Researcher: What is the target?

Modeller: It is a ribbon-helix-helix domain protein annotated as the antitoxin of a toxin-antitoxin system. The site combines loop residues E21 to S30, R32 and L54 with F41 on a strand and R45, D48, V49 and R52 in a helix.

Researcher: The target sequence is: MEKKIKTGEKEVKMVSIKVTEDFLDKFDLSVRYEAGTVLEFDEERAQDVVGRGLAEYAEPELPQG

The starting binder, a nanobody, is: EVQLQASGGGLVQAGGSLRLSCAASGRTSSIDIMAWFRQAPGKEREFVTAIRWIDGSTSYTDSVKGRFTISRDNAKNTVYLEMNSLKPEDTAVYYCATELPSGSGLPLRDSGYDYWGQGTQVTVSS

This is the structural model for those sequences.
């Protein structure tokens, strides 16, 4: 069964990203994301790491054109 | 601008301890992460440890876990690296670096850091 993240108390849109450069999670520095890893971030975090060149979107979530 | 000054390096015997310091000055209120890197002879500069300024959370590369401890003193704008149980392979020039505030990710490559201190040499003899 495909799972979309369901909010309990707030709406969170999750997007898939592919890590392009190793980085640590700033909310938990003990967590390391390695280049080549595909993971899901909420939209705001995804836009941040993609905009900084640490990751790229793994799925086309943005409208075409 | 942020200026960083690393100090505390030296020559120690294997099994010994050293404490490095990295003092920040300038626009220190913009610091989010302080990190230590090191560069051993013939090797690329590598991430060692980092601390988040606001909450003190930390990360360590596997080779130093349990031996190195990073800490901060917000009143002095200074970060410390306590190095215990030192090994010859810890021999390197140690650099501190800052990453300016960023959303949710901390780079591990040196190219992701904006300000760098001068290195301090740590030499561990066998």
């Amino acid at each position: 069964m495909e799972k979309k993240i369901k909010t309990g108390e707030k709406e969170v849109k999750m997007v898939s990203i592919k890590v392009t450069e190793d980085f640590l999670d700033k909310f938990d520095l003990s967590v390391r994301y390695e280049a080549g890893t595909v993971l899901e971030f909420d939209e705001e975090r995804a836009q941040d790491v993609v905009g900084r060149g640490l990751a790229e979107y793994a799925e086309p979530e943005l409208p075409q054109g | 601008e942020v200026q960083l000054q690393a100090s505390g390096g030296g020559l120690v015997q294997a099994g010994g301890s050293l404490r490095l310091s990295c003092a920040a000055s300038g626009r220190t209120s913009s610091i989010d992460i302080m990190a230590w890197f090191r560069q051993a002879p013939g090797k690329e500069r590598e991430f060692v440890t980092a601390i988040r300024w606001i909450d003190g959370s930390t990360s360590y590369t596997d080779s130093v876990k349990g031996r190195f401890t990073i800490s901060r003193d917000n009143a002095k704008n200074t970060v410390y690296l306590e190095m215990n149980s030192l090994k010859p392979e810890d021999t390197a020039v140690y650099y501190c670096a800052t990453e300016l505030p960023s959303g949710s990710g901390l780079p591990l490559r040196d190219s992701g850091y904006d300000y760098w201190g001068q290195g301090t040499q740590v030499t561990v003899s066998s």

Modeller: Numbering runs sequentially along each chain, with no antibody scheme. Every structure and binding effect here is a computed prediction, with no experimental measurement behind it. The starting nanobody has no reliable placement on the target.

Researcher: What do the binder mutations D32A in CDR1 and S59F in CDR2 do together?

Modeller: Neither original residue has contacts we can trust, and the prediction is essentially unchanged. The mutant's position is just as uncertain, so the start remains the working design.

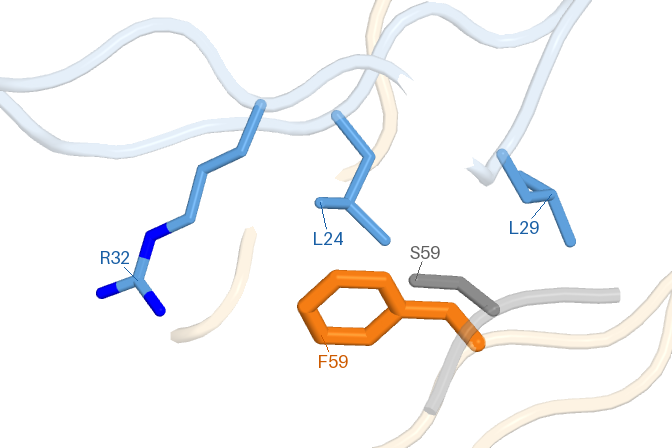
Binder S59F near target L24, L29 and R32, with the old side chain gray, the new one orange and target residues blue. These views use one predicted model apiece and draw its polar contacts as dashes; only those that persist from model to model count as bonds in the text.

Researcher: What about T58Q in CDR2 with E99W in CDR3?

Modeller: Again there are no dependable contacts to begin with. The mutant comes out level, still without a settled binding mode, and neither mutation is kept.

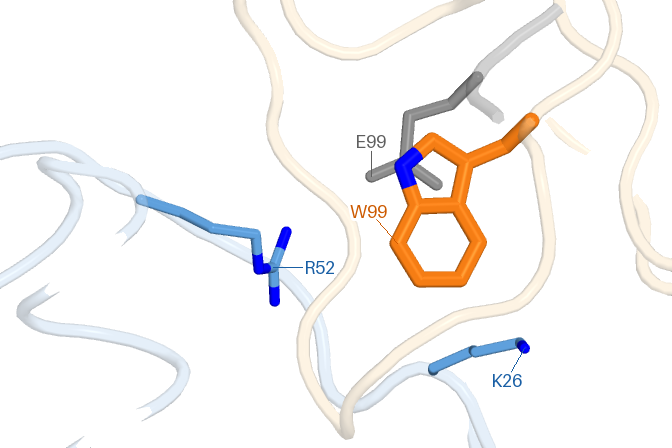
Binder E99W with target K26 and R52.

Researcher: And G105L, in CDR3?

Modeller: The glycine has no defined partner. With leucine, predicted affinity rises and a credible complex appears. L105 rests against target F23, Y33, F41 and V49, while its backbone hydrogen-bonds to target R52. Filling that hydrophobic patch probably anchors the loop, and replacing glycine may also limit its flexibility. This becomes the working design.

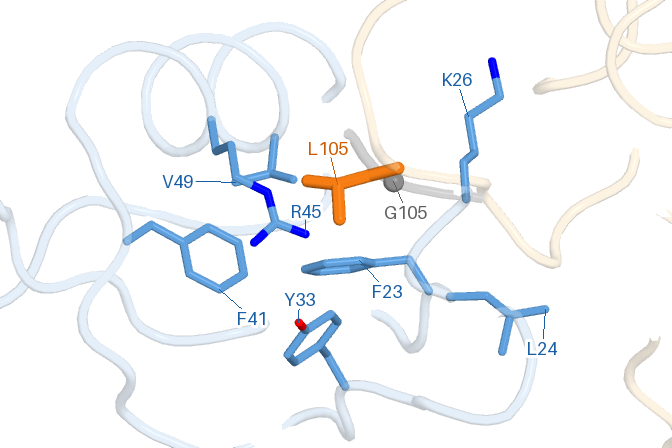
Binder G105L among target F23, L24, K26, Y33, F41, R45 and V49.

Researcher: What happens with the charge reversal R109E in CDR3?

Modeller: R109 lies against target E21, forms a salt bridge with it and hydrogen-bonds to the backbone of target R52. The mutation brings a predicted loss, and the placement becomes uncertain again. Glutamate would face another acid and cannot donate that hydrogen bond, which may explain it. R109 stays.

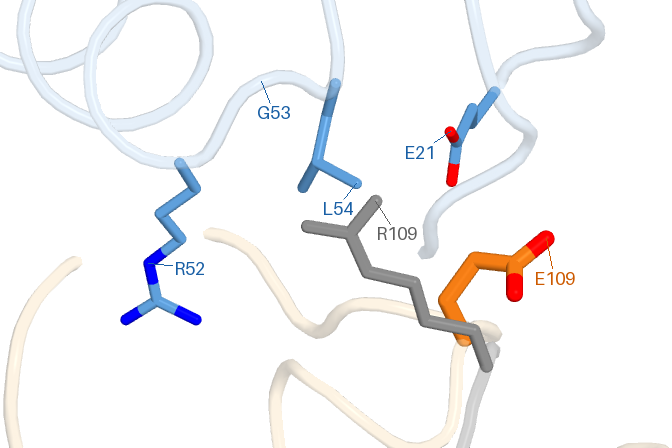
Binder R109E with target E21, R52, G53 and L54.

Researcher: How do S104R and D110A, both in CDR3, fare?

Modeller: S104 touches target F27, hydrogen-bonds to R45 and pairs backbone to backbone with K26, while D110 has no lasting partner. The modelled interface is about as good as before. R104 keeps the K26 and F27 contacts and bridges to target D25, and binder L105 adds contacts with target D48, R52 and L54. But R104 also sits near the positive R45, perhaps offsetting those additions. The pair is not carried forward.

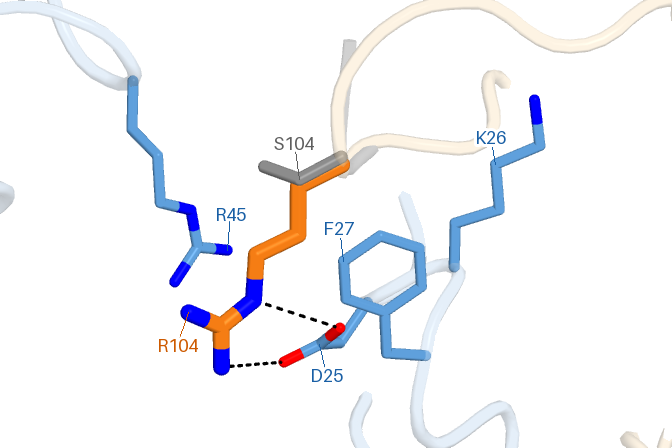
Binder S104R with target D25, K26, F27 and R45.

Researcher: What of S102E in the same loop?

Modeller: S102 hydrogen-bonds to target R52 through both side chain and backbone. Predicted affinity holds steady. E102 makes a backbone hydrogen bond to target K26 instead, apparently an even trade, and the serine stays.

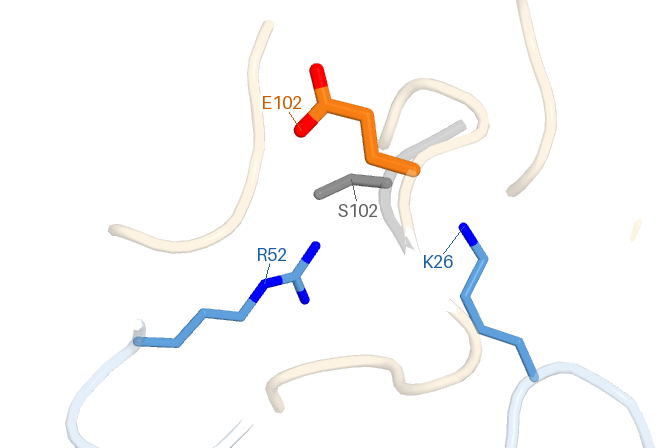
Binder S102E with target K26 and R52.

Researcher: And D110A alone?

Modeller: D110 makes no persistent contact, and the mutant ties in the prediction. Alanine finds no partner either, so the position seems to contribute little. The working design is unchanged.

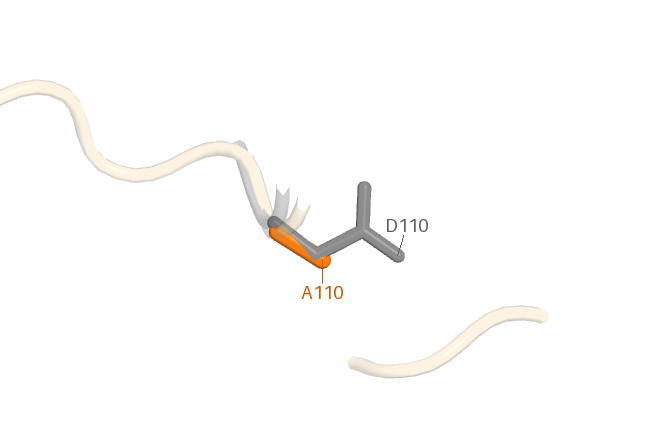
Binder D110A, with no target residue close enough to draw.

Researcher: What does T58V in CDR2 do with P107E in CDR3?

Modeller: T58 only grazes target L29 and S30, and P107 leans on target L54. There is no clear predicted gain or loss. V58 stays peripheral, E107 keeps L54 and bridges to target R52, and binder S57 engages target L29. However, binder E99 and L105 lose their polar links to target R52, and R109 loses its bridge to E21. The exchanges seem to cancel, and neither mutation is kept.

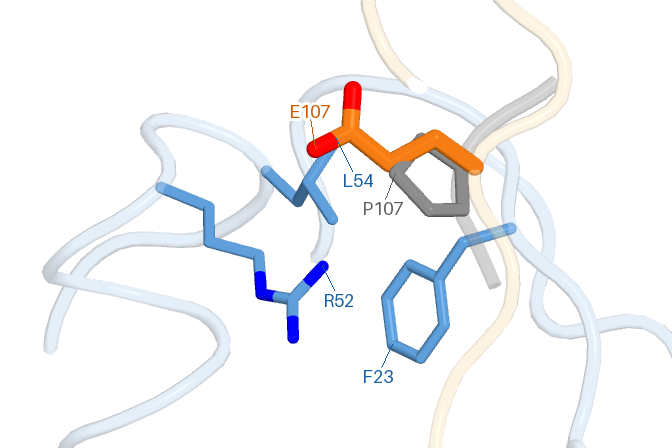
Binder P107E with target F23, R52 and L54.

Researcher: What about L105D together with D110A?

Modeller: L105 occupies the patch of target F23, Y33, F41 and V49, with a backbone bond to R52, while D110 has no regular partner. The mutant comes out ahead in the prediction. D105 retains target F23, V49 and R52, and adds a salt bridge to R45 and a hydrogen bond to the K26 backbone. Binder R52, in CDR2, now touches target L29.

These polar links apparently outweigh the nearby negative charges of target D25 and D48, and the salt bridges that binder D32 and E99 lose. Since D110A alone was neutral, the aspartate probably accounts for the gain. Both mutations enter the working design.

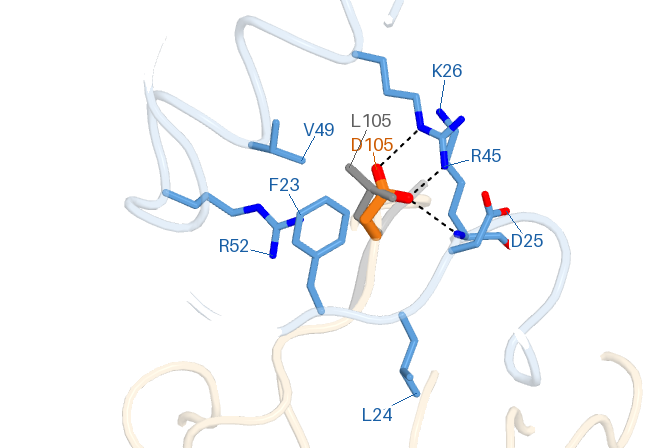
Binder L105D among target F23, L24, D25, K26, R45, V49 and R52.

Researcher: How does D105Y compare?

Modeller: D105 holds target R45 and the K26 backbone while touching F23 and V49. The modelled interface deteriorates sharply. Tyrosine reaches target Y33 and F41 but makes neither of those polar links, and the contacts of binder R52 with target L29 and binder L108 with target R32 disappear. Its bulk may displace neighbouring loops. D105 stays.

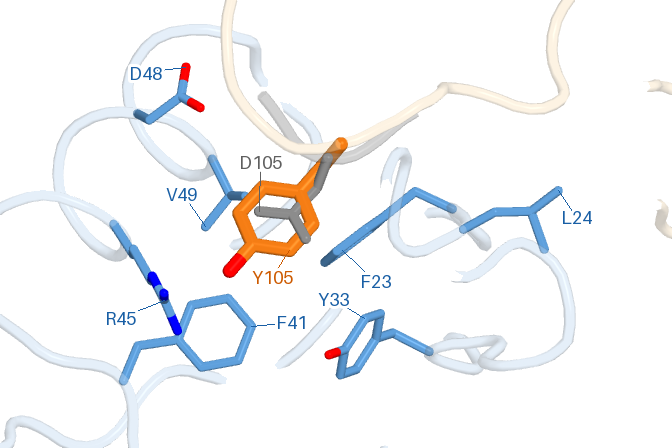
Binder D105Y among target F23, L24, Y33, F41, R45, D48 and V49.

Researcher: And D105G, which restores the original residue?

Modeller: That removes the side chain tying target R45 to the K26 backbone. Predicted affinity falls steeply, and the binder no longer has a trustworthy placement. This fits position 105 acting as an anchor, and the mutation is dropped.

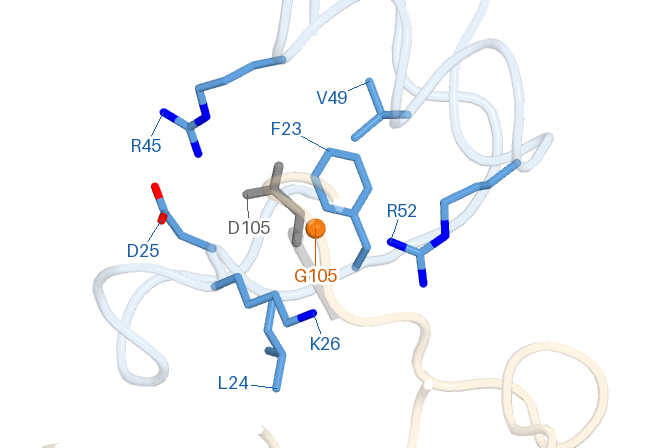
Binder D105G among target F23, L24, D25, K26, R45, V49 and R52.

Researcher: What about S104R with D105V?

Modeller: In the working design, S104 hydrogen-bonds to target D48, and D105 has its R45 and K26 links. The mutant comes out behind in the prediction. R104 bridges to target D42 and E44 but lies near R45. V105 touches target F23, R45 and V49 without aspartate's side-chain bonds. Losing those is a plausible cause, though the two effects are not separated. Neither mutation is kept.

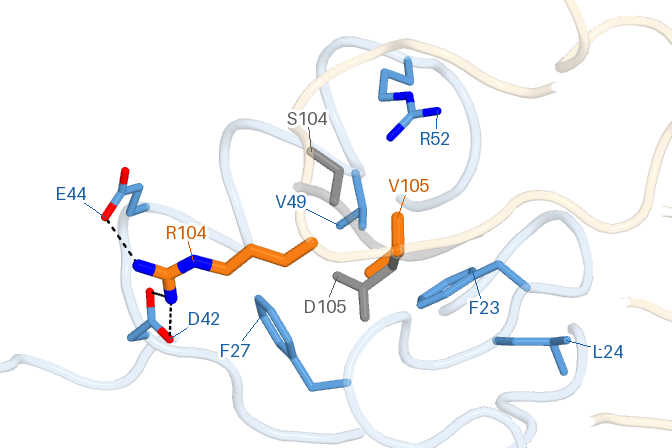
Binder D105V and S104R with target F23, L24, F27, D42, E44, V49 and R52.

Researcher: And S104R with E99F?

Modeller: S104 has its hydrogen bond to target D48, and E99 only brushes target R52. Here the modelled interface improves. R104 lies along target D48 and R52 and forms a salt bridge with D48, despite the like charge of R52. F99 remains at the edge. The bridge may help, but neither mutation is tested alone, and the earlier S104R mutants brought no predicted gain. Both pass into the working design.

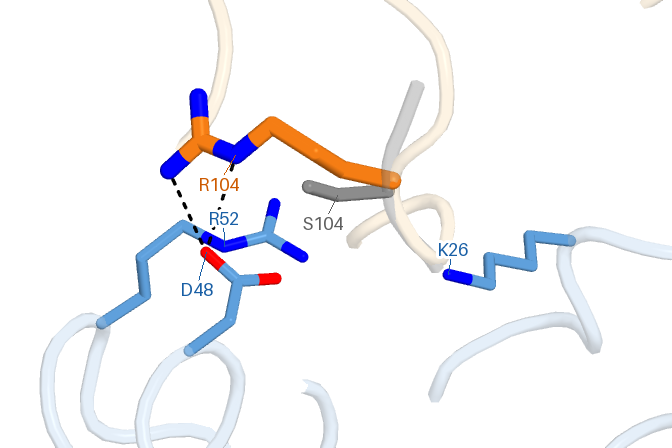
Binder S104R with target K26, D48 and R52.

Researcher: What do P107K and L108Y do in CDR3?

Modeller: P107 contacts target L54, and L108 sits against target D22, L24 and R32. The result is a large predicted loss. Yet those contacts persist, and Y108 even hydrogen-bonds to R32, so the contacts do not explain it. Both mutations are left behind.

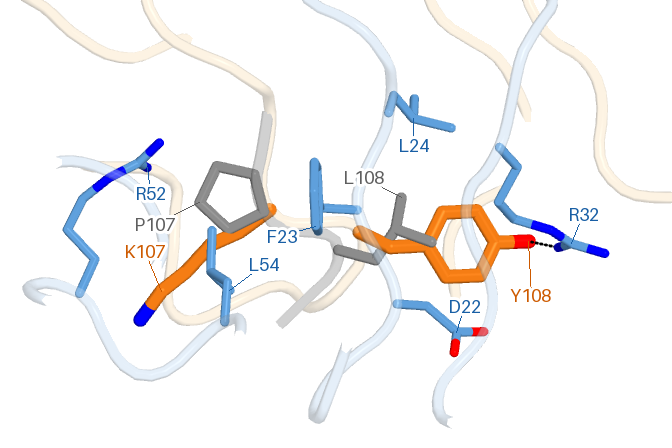
Binder L108Y and P107K with target D22, F23, L24, R32, R52 and L54.

Researcher: How about I51V in CDR2 with L106N in CDR3?

Modeller: I51 makes only glancing contact with target L29. L106 nestles against target L24 and L29 and shares a backbone hydrogen bond with L24. The mutant falls far behind in the prediction, with no dependable binding mode. A polar amide between two leucines is the likelier culprit, although I51V may contribute. The working design stands.

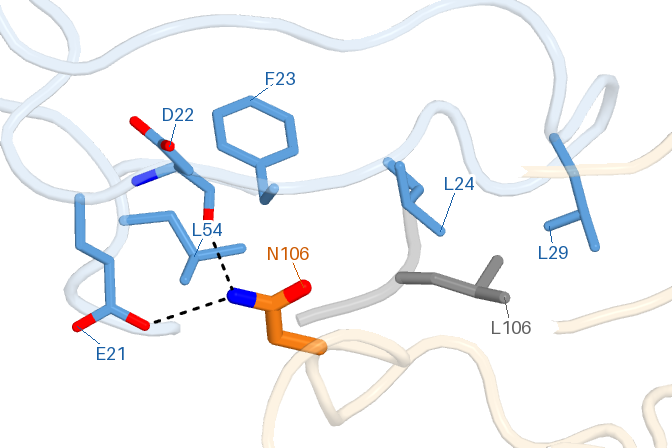
Binder L106N among target E21, D22, F23, L24, L29 and L54.

Researcher: What about the conservative pair R104K and L108V?

Modeller: R104 bridges to target D48 beside R52, and L108 covers target D22, L24 and R32. Predicted affinity is much the same. Lysine preserves the bridge, while valine keeps leucine's partners and adds target F23 and a backbone bond with D22. Similar chemistry seems to be tolerated, but the pair is not adopted.

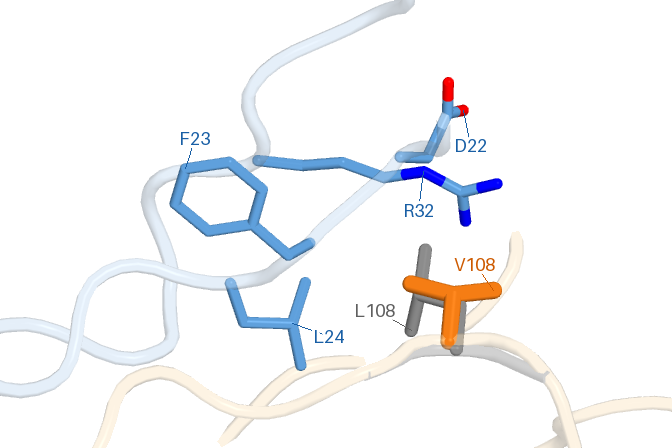
Binder L108V with target D22, F23, L24 and R32.

Researcher: And S102R?

Modeller: In this working design, S102 has no consistent target contact. The prediction hardly moves. Arginine finds no stable partner either, which probably explains why, and S102 stays.

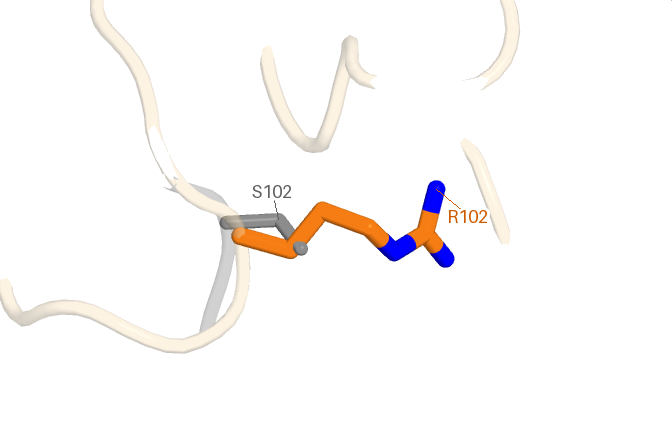
Binder S102R, with no target residue close enough to draw.

Researcher: Which design is best overall?

Modeller: The one carrying E99F, S104R, G105D and D110A, which has a confidently modelled interface and a large predicted gain over the start. Its sequence is: EVQLQASGGGLVQAGGSLRLSCAASGRTSSIDIMAWFRQAPGKEREFVTAIRWIDGSTSYTDSVKGRFTISRDNAKNTVYLEMNSLKPEDTAVYYCATFLPSGRDLPLRASGYDYWGQGTQVTVSS

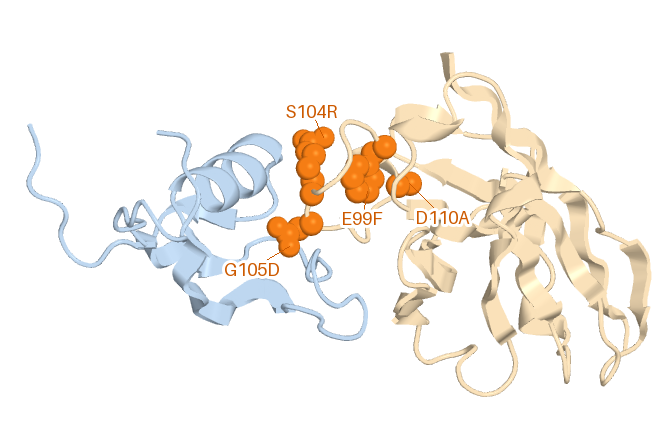
The whole final complex, with the target pale blue, the binder pale orange and side chains that differ from the start as orange spheres.

Researcher: So what does this target want from a binder?

Modeller: The predictions favor an interface carried by CDR3 positions 104 to 109. At 105 they prefer aspartate, which links target R45 to the K26 backbone while touching F23 and V49. Leucine there is a workable but less favored anchor. They also support leucine at 106 against target L24 and L29, proline at 107 against L54, an aliphatic residue at 108, and arginine at 109 facing E21. Arginine or lysine at 104 suits target D48, though its separate benefit is unproven. Around this core, binder R52, S57 and S59 meet target L29, and framework F47 meets target L24.

The predictions argue against glycine or tyrosine at 105, probably valine there too, and glutamate at 109. They also disfavor the pairs P107K with L108Y and I51V with L106N. Extra contacts alone do not guarantee a predicted gain, and the mutations tried at 102 and 110 make little difference on their own.